# Designing a minibinder against Fibrobacter RelE

The target is the mRNA-degrading endonuclease RelE from Fibrobacter.

Target sequence: MVTTRRQKAPIMNENIDNLSKFDYIIKRYTVRITHKALKNLDKMPKPEQEKFFRLKTALETRGPEQPSFMNYSKLGMNMYHCHLSRKWVACWKNESGTLTIEVYYVGSRESAPYARH

Starting binder: DKYIRKKKRALNFVRRTIRRIFSSGNVSREFRIALLEFLGIFEEAYDNAVDWLAEGDDDDYEDIDKNFSNLLKYFRRILRKYLQ

This is the structural model for those sequences.
Amino acid sequence: MVTTRRQKAPIMNENIDNLSKFDYIIKRYTVRITHKALKNLDKMPKPEQEKFFRLKTALETRGPEQPSFMNYSKLGMNMYHCHLSRKWVACWKNESGTLTIEVYYVGSRESAPYARH
Amino acid sequence: DKYIRKKKRALNFVRRTIRRIFSSGNVSREFRIALLEFLGIFEEAYDNAVDWLAEGDDDDYEDIDKNFSNLLKYFRRILRKYLQ
């Protein structure tokens, strides 16, 4: 989906009440979720499912770097993770120069690809 | 919870600081956008901290403190870039 045809500019009016609503947020990335990650997501507790969908929205609008999420870090070139909660994590990747983000793992921290030691 | 109220005060400090900057006049479009984007990120970090504490019994605040410290460093970097 390309940018919306409408540009909201509450910033230009210095209306502070609109700051928390994100009225001017435009989706800039397509987020794809692998079949395996979707299956794991469906098995997770509802609060963590909701947190993941907040992460998905943030990825769509702000891209692959998500410092607002707990324990966010890069796992390597083009690869990222964060904790949705203490026991549940998400991992995603974004090839440089693309507007596509692939979530390749959502699930327990113990089973995460980076926890194989 | 006394700890989470401290974090809410940090959020309110950022909100007030941004309001003062907007009220000062002559704020460039780029600076306004950077401040509003940062505010959204920081508000989300606060919401995530609330969820994090509600999940556990322990007083492990280290992850939240690290996250907030890093974001406040980023805020100061934005301010240095755009304020003369």

Every structure and binding outcome here comes from prediction, with nothing measured experimentally.

## The helical face

What happens when the binder changes isoleucine 33 to arginine and isoleucine 64 to valine? Ile33 has no steady target contact, while Ile64 rests against target Met70.

The design is predicted to bind better and becomes the current lead. The binder shifts, with Arg33 grazing target Asp23 and Val64 only brushing Met70. These light contacts do not explain the gain.

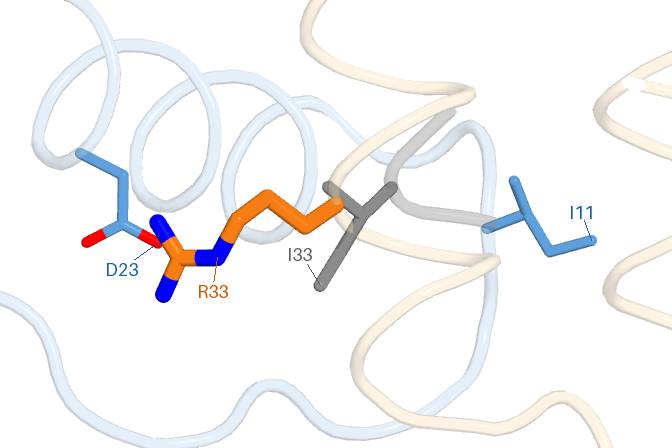
Isoleucine 33 to arginine near target Ile11 and Asp23, with the old side chain gray, the new orange and target residues blue. Only one of the repeated predictions is pictured each time, with dashes for its possible hydrogen bonds; the description keeps to bonds found in a majority of the models.

How does the lead respond to arginine 19 to isoleucine, glycine 56 to aspartate and leucine 71 to tyrosine? Arg19 has no steady partner, Gly56 grazes target Arg86, and Leu71 lies against target Pro67.

The combination is predicted to be harmful and is dropped. In a shifted pose, Ile19 meets target Pro10 and Asp56 meets Arg86, but Tyr71 hardly reaches Pro67. Binder Ile41 leaves target Ser68 and binder Asp60 loses its salt bridge to Arg86, losses that may outweigh the gains.

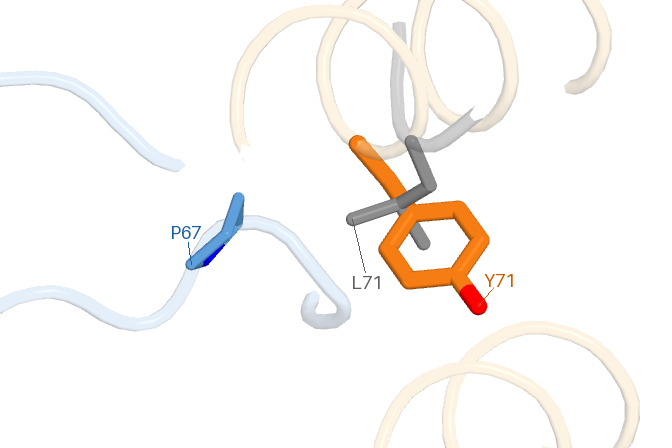
Leucine 71 to tyrosine beside target Pro67.

What about arginine 33 to histidine with alanine 45 to glutamine? Arg33 brushes target Asp23, and Ala45 sits against target Ser68.

This design is predicted to bind far worse, so the lead stands. The binder cannot be placed reliably. Glutamine may be too large for alanine's space, although neither mutation is tested alone.

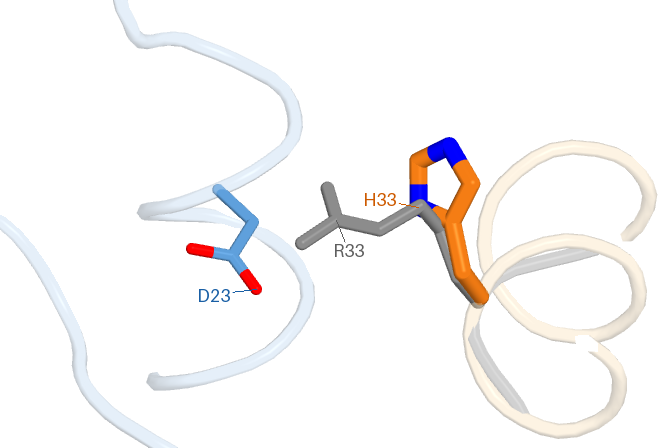
Arginine 33 to histidine near target Asp23, overlaid on the earlier pose.

How do arginine 29 to tryptophan, alanine 45 to threonine and aspartate 63 to tryptophan fare? Arg29 lacks a steady partner, Ala45 meets target Ser68, and Asp63 skims target Met70 and Asn71.

They are predicted to be severely damaging and are discarded. Again no reliable pose emerges. Both designs that enlarge Ala45 suffer, suggesting crowding, though the bulky tryptophans could contribute.

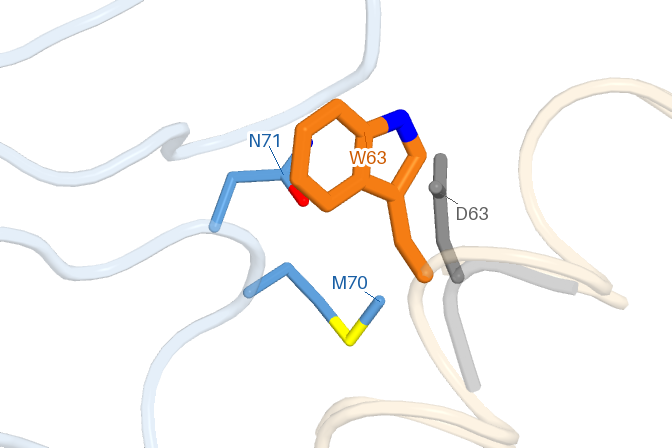
Aspartate 63 to tryptophan near target Met70 and Asn71, overlaid on the earlier pose.

## Around target Arg86 and Met70

What follows from phenylalanine 22 to alanine, glycine 40 to aspartate and aspartate 60 to alanine? Phe22 has no steady contact, Gly40 grazes target Tyr24, and Asp60 forms a salt bridge with target Arg86.

Together they are predicted to be advantageous, and all join the lead. Neither alanine holds a target contact, while Asp40 brushes target Tyr24 and Arg62. As the pose shifts, binder Glu37 reaches Arg62. Target Arg86 loses a hydrogen bond to binder Trp52's backbone but gains contact with binder Asp57 and a salt bridge to binder Asp59. Acidic groups may now be better placed around both arginines.

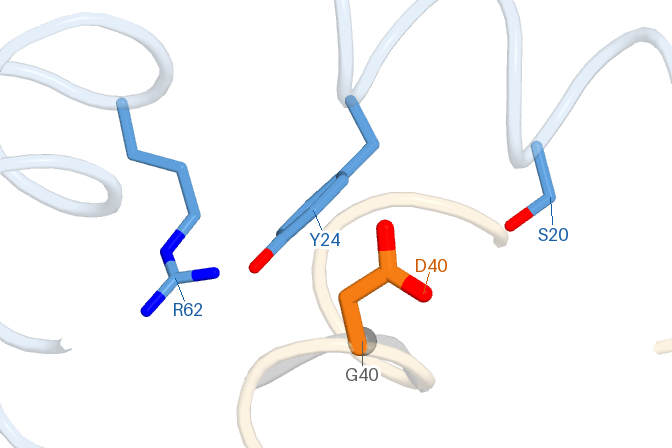
Glycine 40 to aspartate near target Ser20, Tyr24 and Arg62.

What is the effect of arginine 33 to tryptophan with tryptophan 52 to leucine? Arg33 now lies near the similarly charged target Arg28, and Trp52 nestles against target Met70, His83, Ser85 and Arg86.

The design is predicted to bind much worse and is set aside. Trp33 skims target Asp23, and Leu52 keeps every partner except His83. Leucine probably cannot replace the broad aromatic ring, even with new contacts from binder Asp51 and Asn67 to target Lys51 and Pro67.

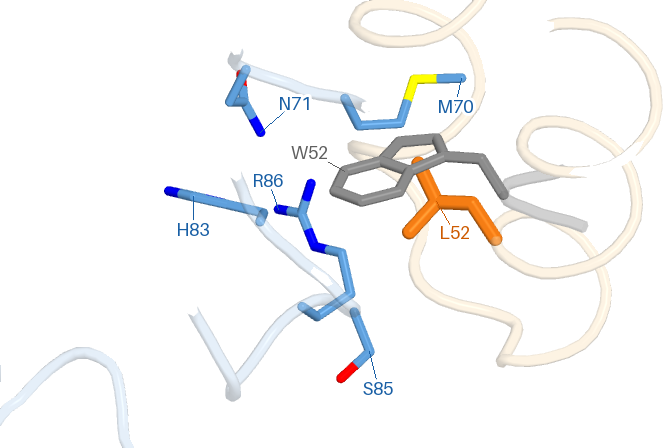
Tryptophan 52 to leucine among target Met70, Asn71, His83, Ser85 and Arg86.

What does aspartate 57 to glycine do alone? This binder loop residue lies against target Arg86 and forms a salt bridge with it.

The mutation is predicted to be helpful and is carried forward. Gly57 only grazes Arg86, and binder Asp59 also loses its bridge, but the backbone of binder Gly56 gains a hydrogen bond to that arginine. Glycine's flexibility may let the loop settle more favorably. Binder Glu55 also escapes a likely repulsion from target Glu48.

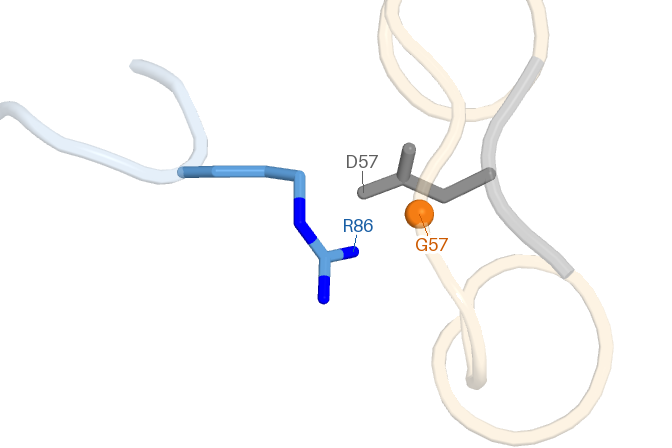
Aspartate 57 to glycine beside target Arg86.

How do arginine 33 to isoleucine, tryptophan 52 to tyrosine and tyrosine 74 to arginine compare with the current lead? Arg33 neighbors target Arg28, Trp52 covers the target's His83 patch, and Tyr74 leans on target Pro67.

The set is predicted to be damaging and is not kept. Ile33 has no steady partner. Tyr52 hydrogen-bonds to target Asn71 but misses His83, again suggesting that tryptophan's reach matters. Arg74 retains Pro67 and pairs with target Glu65, while binder Arg77 loses that pairing.

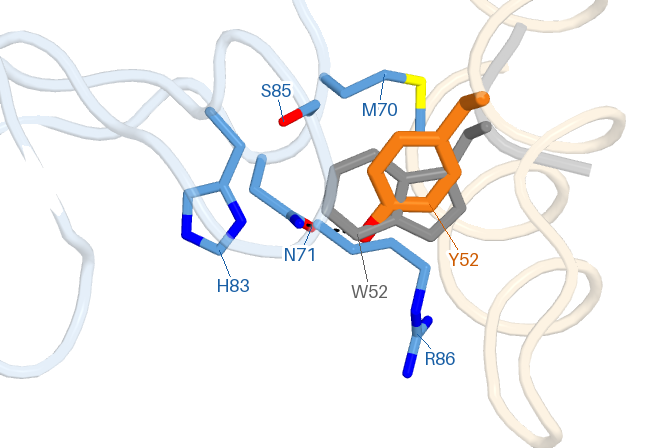
Tryptophan 52 to tyrosine among target Met70, Asn71, His83, Ser85 and Arg86.

What of tryptophan 52 to threonine with arginine 77 to lysine? Trp52 spans the same patch, and Arg77 forms a salt bridge with target Glu65.

This pair is predicted to be very harmful, leaving the lead unchanged. Thr52 merely brushes target Met70, and Lys77 has no steady contact. The shifted binder gains a salt bridge to target Arg54, but its Gly56 and Asp63 lose their bonds to target Arg86. Removing the large ring plausibly unsettles this region.

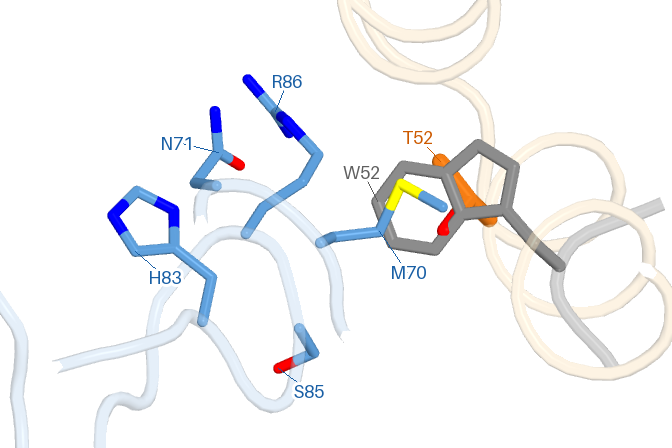
Tryptophan 52 to threonine among target Met70, Asn71, His83, Ser85 and Arg86.

How does glutamate 55 to isoleucine turn out? Glu55 rests against target Arg86 and hydrogen-bonds to its backbone.

The design is predicted to bind worse, so glutamate stays. Ile55 contacts target Ser85 instead. Its hydrocarbon side chain cannot make the hydrogen bond, which likely explains the cost.

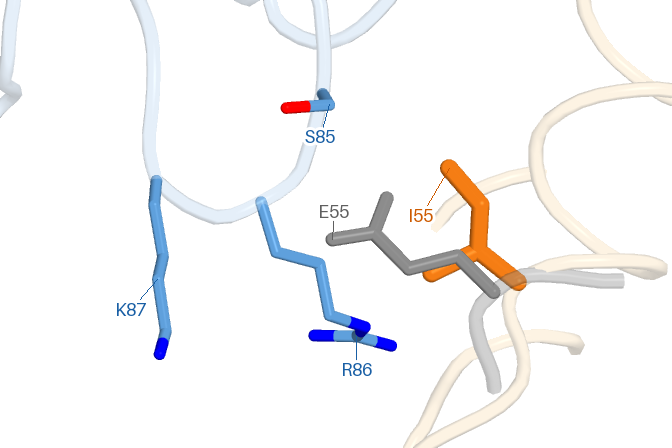
Glutamate 55 to isoleucine near target Ser85, Arg86 and Lys87.

## Polar residues along the second helix

What comes of glutamate 44 to phenylalanine? Glu44 forms a salt bridge with target Arg62, hydrogen-bonds to target Ser68 and lies against target Phe69.

The mutation is predicted to be harmful and is dropped. Phe44 leans on Arg62 but offers no opposite charge. New salt bridges from binder Arg33 and Asp40 to target Asp23 and Arg62 apparently fail to compensate.

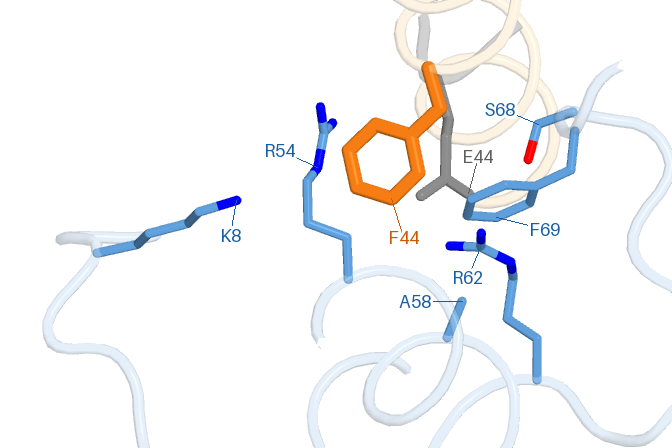
Glutamate 44 to phenylalanine near target Arg54, Arg62, Ser68 and Phe69.

Where do arginine 33 to asparagine and glutamate 55 to phenylalanine take the design? Arg33 sits near target Arg28, and Glu55 bonds to the backbone of target Arg86.

It is predicted to bind far worse and is discarded. Asn33 meets target Asp23, and Phe55 meets target Ser85. Losing the backbone hydrogen bond probably hurts again, but the larger penalty could come from either mutation.

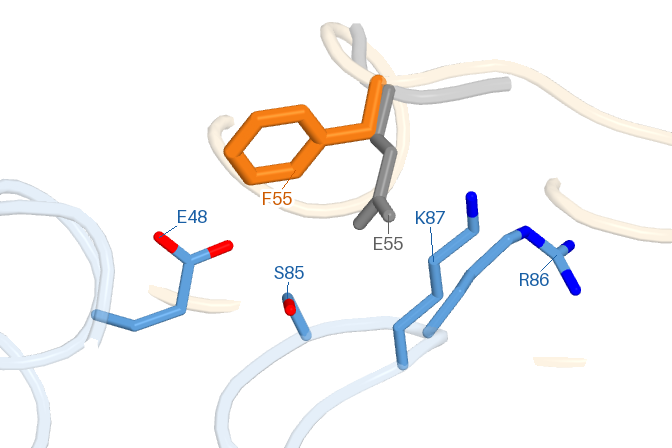
Glutamate 55 to phenylalanine near target Glu48, Ser85, Arg86 and Lys87.

What if arginine 33 to alanine accompanies glutamate 44 to aspartate? Arg33 neighbors target Arg28, while Glu44 engages target Arg62, Ser68 and Phe69.

The pair is predicted to be tolerated, with no clear gain, and the lead stands. Ala33 has no steady partner, and Asp44 keeps only the Arg62 salt bridge. Set beside the phenylalanine result, this suggests that charge matters most at position 44.

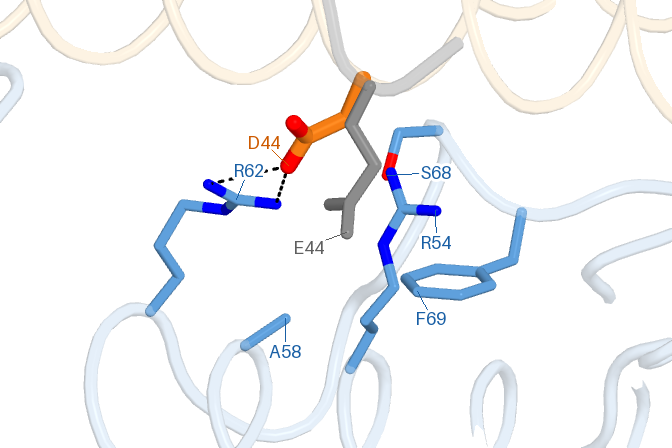
Glutamate 44 to aspartate near target Arg54, Arg62, Ser68 and Phe69.

What results from arginine 32 to threonine? Arg32 makes no lasting target contact.

The design is predicted to bind about equally well and is not adopted. Thr32 also lacks a partner, which probably explains the indifference, although binder Arg29 gains a salt bridge to target Asp23.

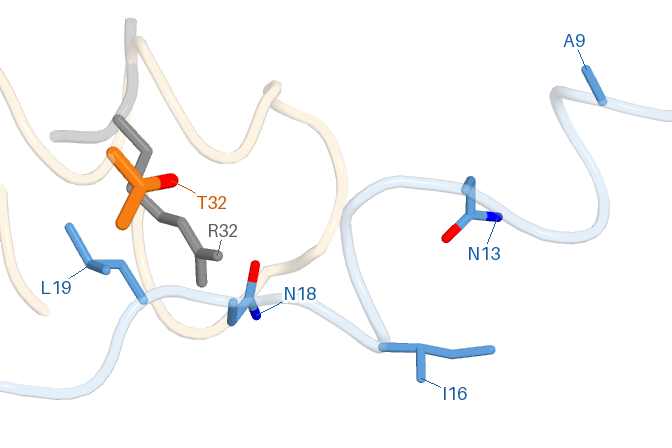
Arginine 32 to threonine with target Ala9, Asn13, Ile16, Asn18 and Leu19.

And aspartate 40 to histidine? Asp40 lightly touches target Arg62.

This mutation is predicted to be harmless but no improvement, so aspartate remains. His40 touches Arg62 just as lightly, suggesting a peripheral position. Elsewhere, binder Asn67 gains a hydrogen bond to the backbone of target Asn71.

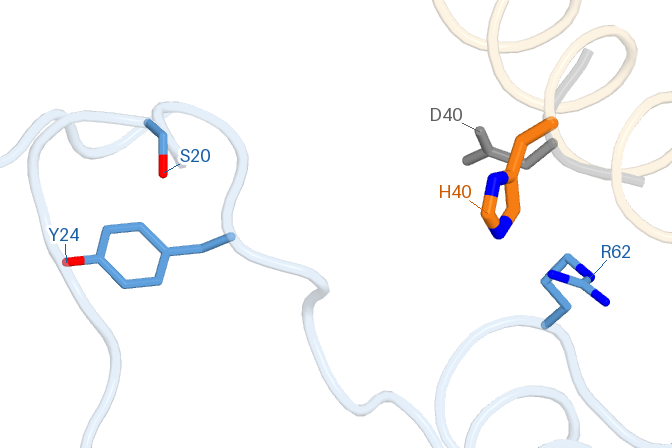
Aspartate 40 to histidine near target Ser20, Tyr24 and Arg62.

## The target loop from Pro67 to Met70

How do arginine 19 to isoleucine, arginine 32 to lysine and leucine 71 to methionine perform? Neither arginine has a steady partner, and Leu71 rests on target Pro67.

Predicted binding is essentially unchanged, and the lead is retained. Ile19 and Lys32 stay unengaged, while Met71 skims Pro67. Gains such as salt bridges from binder Glu44 and Asp47 to target Arg54 may offset lost bonds to target Ser68 and Glu65.

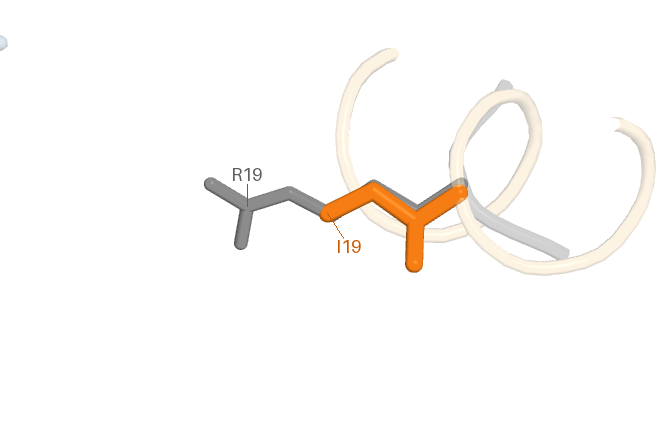
Arginine 19 to isoleucine, with the old binder overlaid on the new pose and no target residue close enough to draw.

What happens with arginine 19 to lysine and asparagine 48 to isoleucine? Arg19 is unengaged, whereas Asn48 hydrogen-bonds to target Lys51 and the backbone of target Ser68, and touches target Phe69.

The design is predicted to bind much worse and is rejected. Lys19 finds no partner. Ile48 contacts target Arg54, Phe69 and Met70 but makes neither hydrogen bond, and binder Asp51 loses its salt bridge to Lys51. Disrupting this polar network is the likely cause, even though binder Asn67 now bonds to the Ser68 backbone.

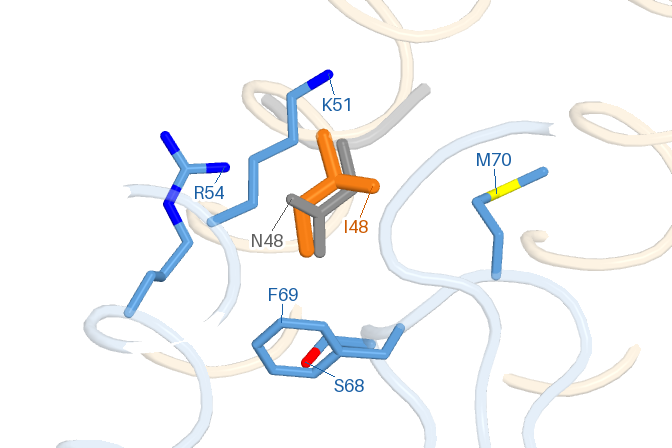
Asparagine 48 to isoleucine among target Lys51, Arg54, Ser68, Phe69 and Met70.

## The whole interface

The best design carries phenylalanine 22 to alanine, isoleucine 33 to arginine, glycine 40 to aspartate, aspartate 57 to glycine, aspartate 60 to alanine and isoleucine 64 to valine. It is predicted to bind far better than the start, with a confidently modelled interface.

Its sequence: DKYIRKKKRALNFVRRTIRRIASSGNVSREFRRALLEFLDIFEEAYDNAVDWLAEGGDDAYEDVDKNFSNLLKYFRRILRKYLQ

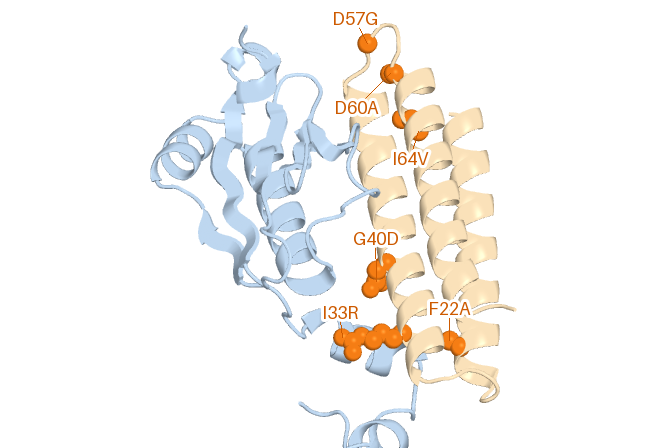
The final complex, with the target pale blue, the binder pale orange and side chains that differ from the start as orange spheres.

The predictions favor a binder whose second helix offers tryptophan at 52 for target Met70, His83, Ser85 and Arg86, and an acid at 44 for target Arg62. They also favor hydrogen-bonding side chains: asparagine at 48 for target Lys51 and Ser68, and glutamate at 55 for the Arg86 backbone. Glycine suits position 57 in the following loop, and position 45 probably needs to stay small.

In the model, binder Glu37, Asp51, Asp63 and Arg77 add salt bridges to target Arg28, Lys51, Arg86 and Glu65, respectively, while binder Leu71 and Tyr74 cover target Pro67. Binder positions 32 and 40 appear permissive. The predictions argue against shrinking the binder's Trp52, enlarging its Ala45, or placing hydrophobic side chains at its positions 44, 48 and 55.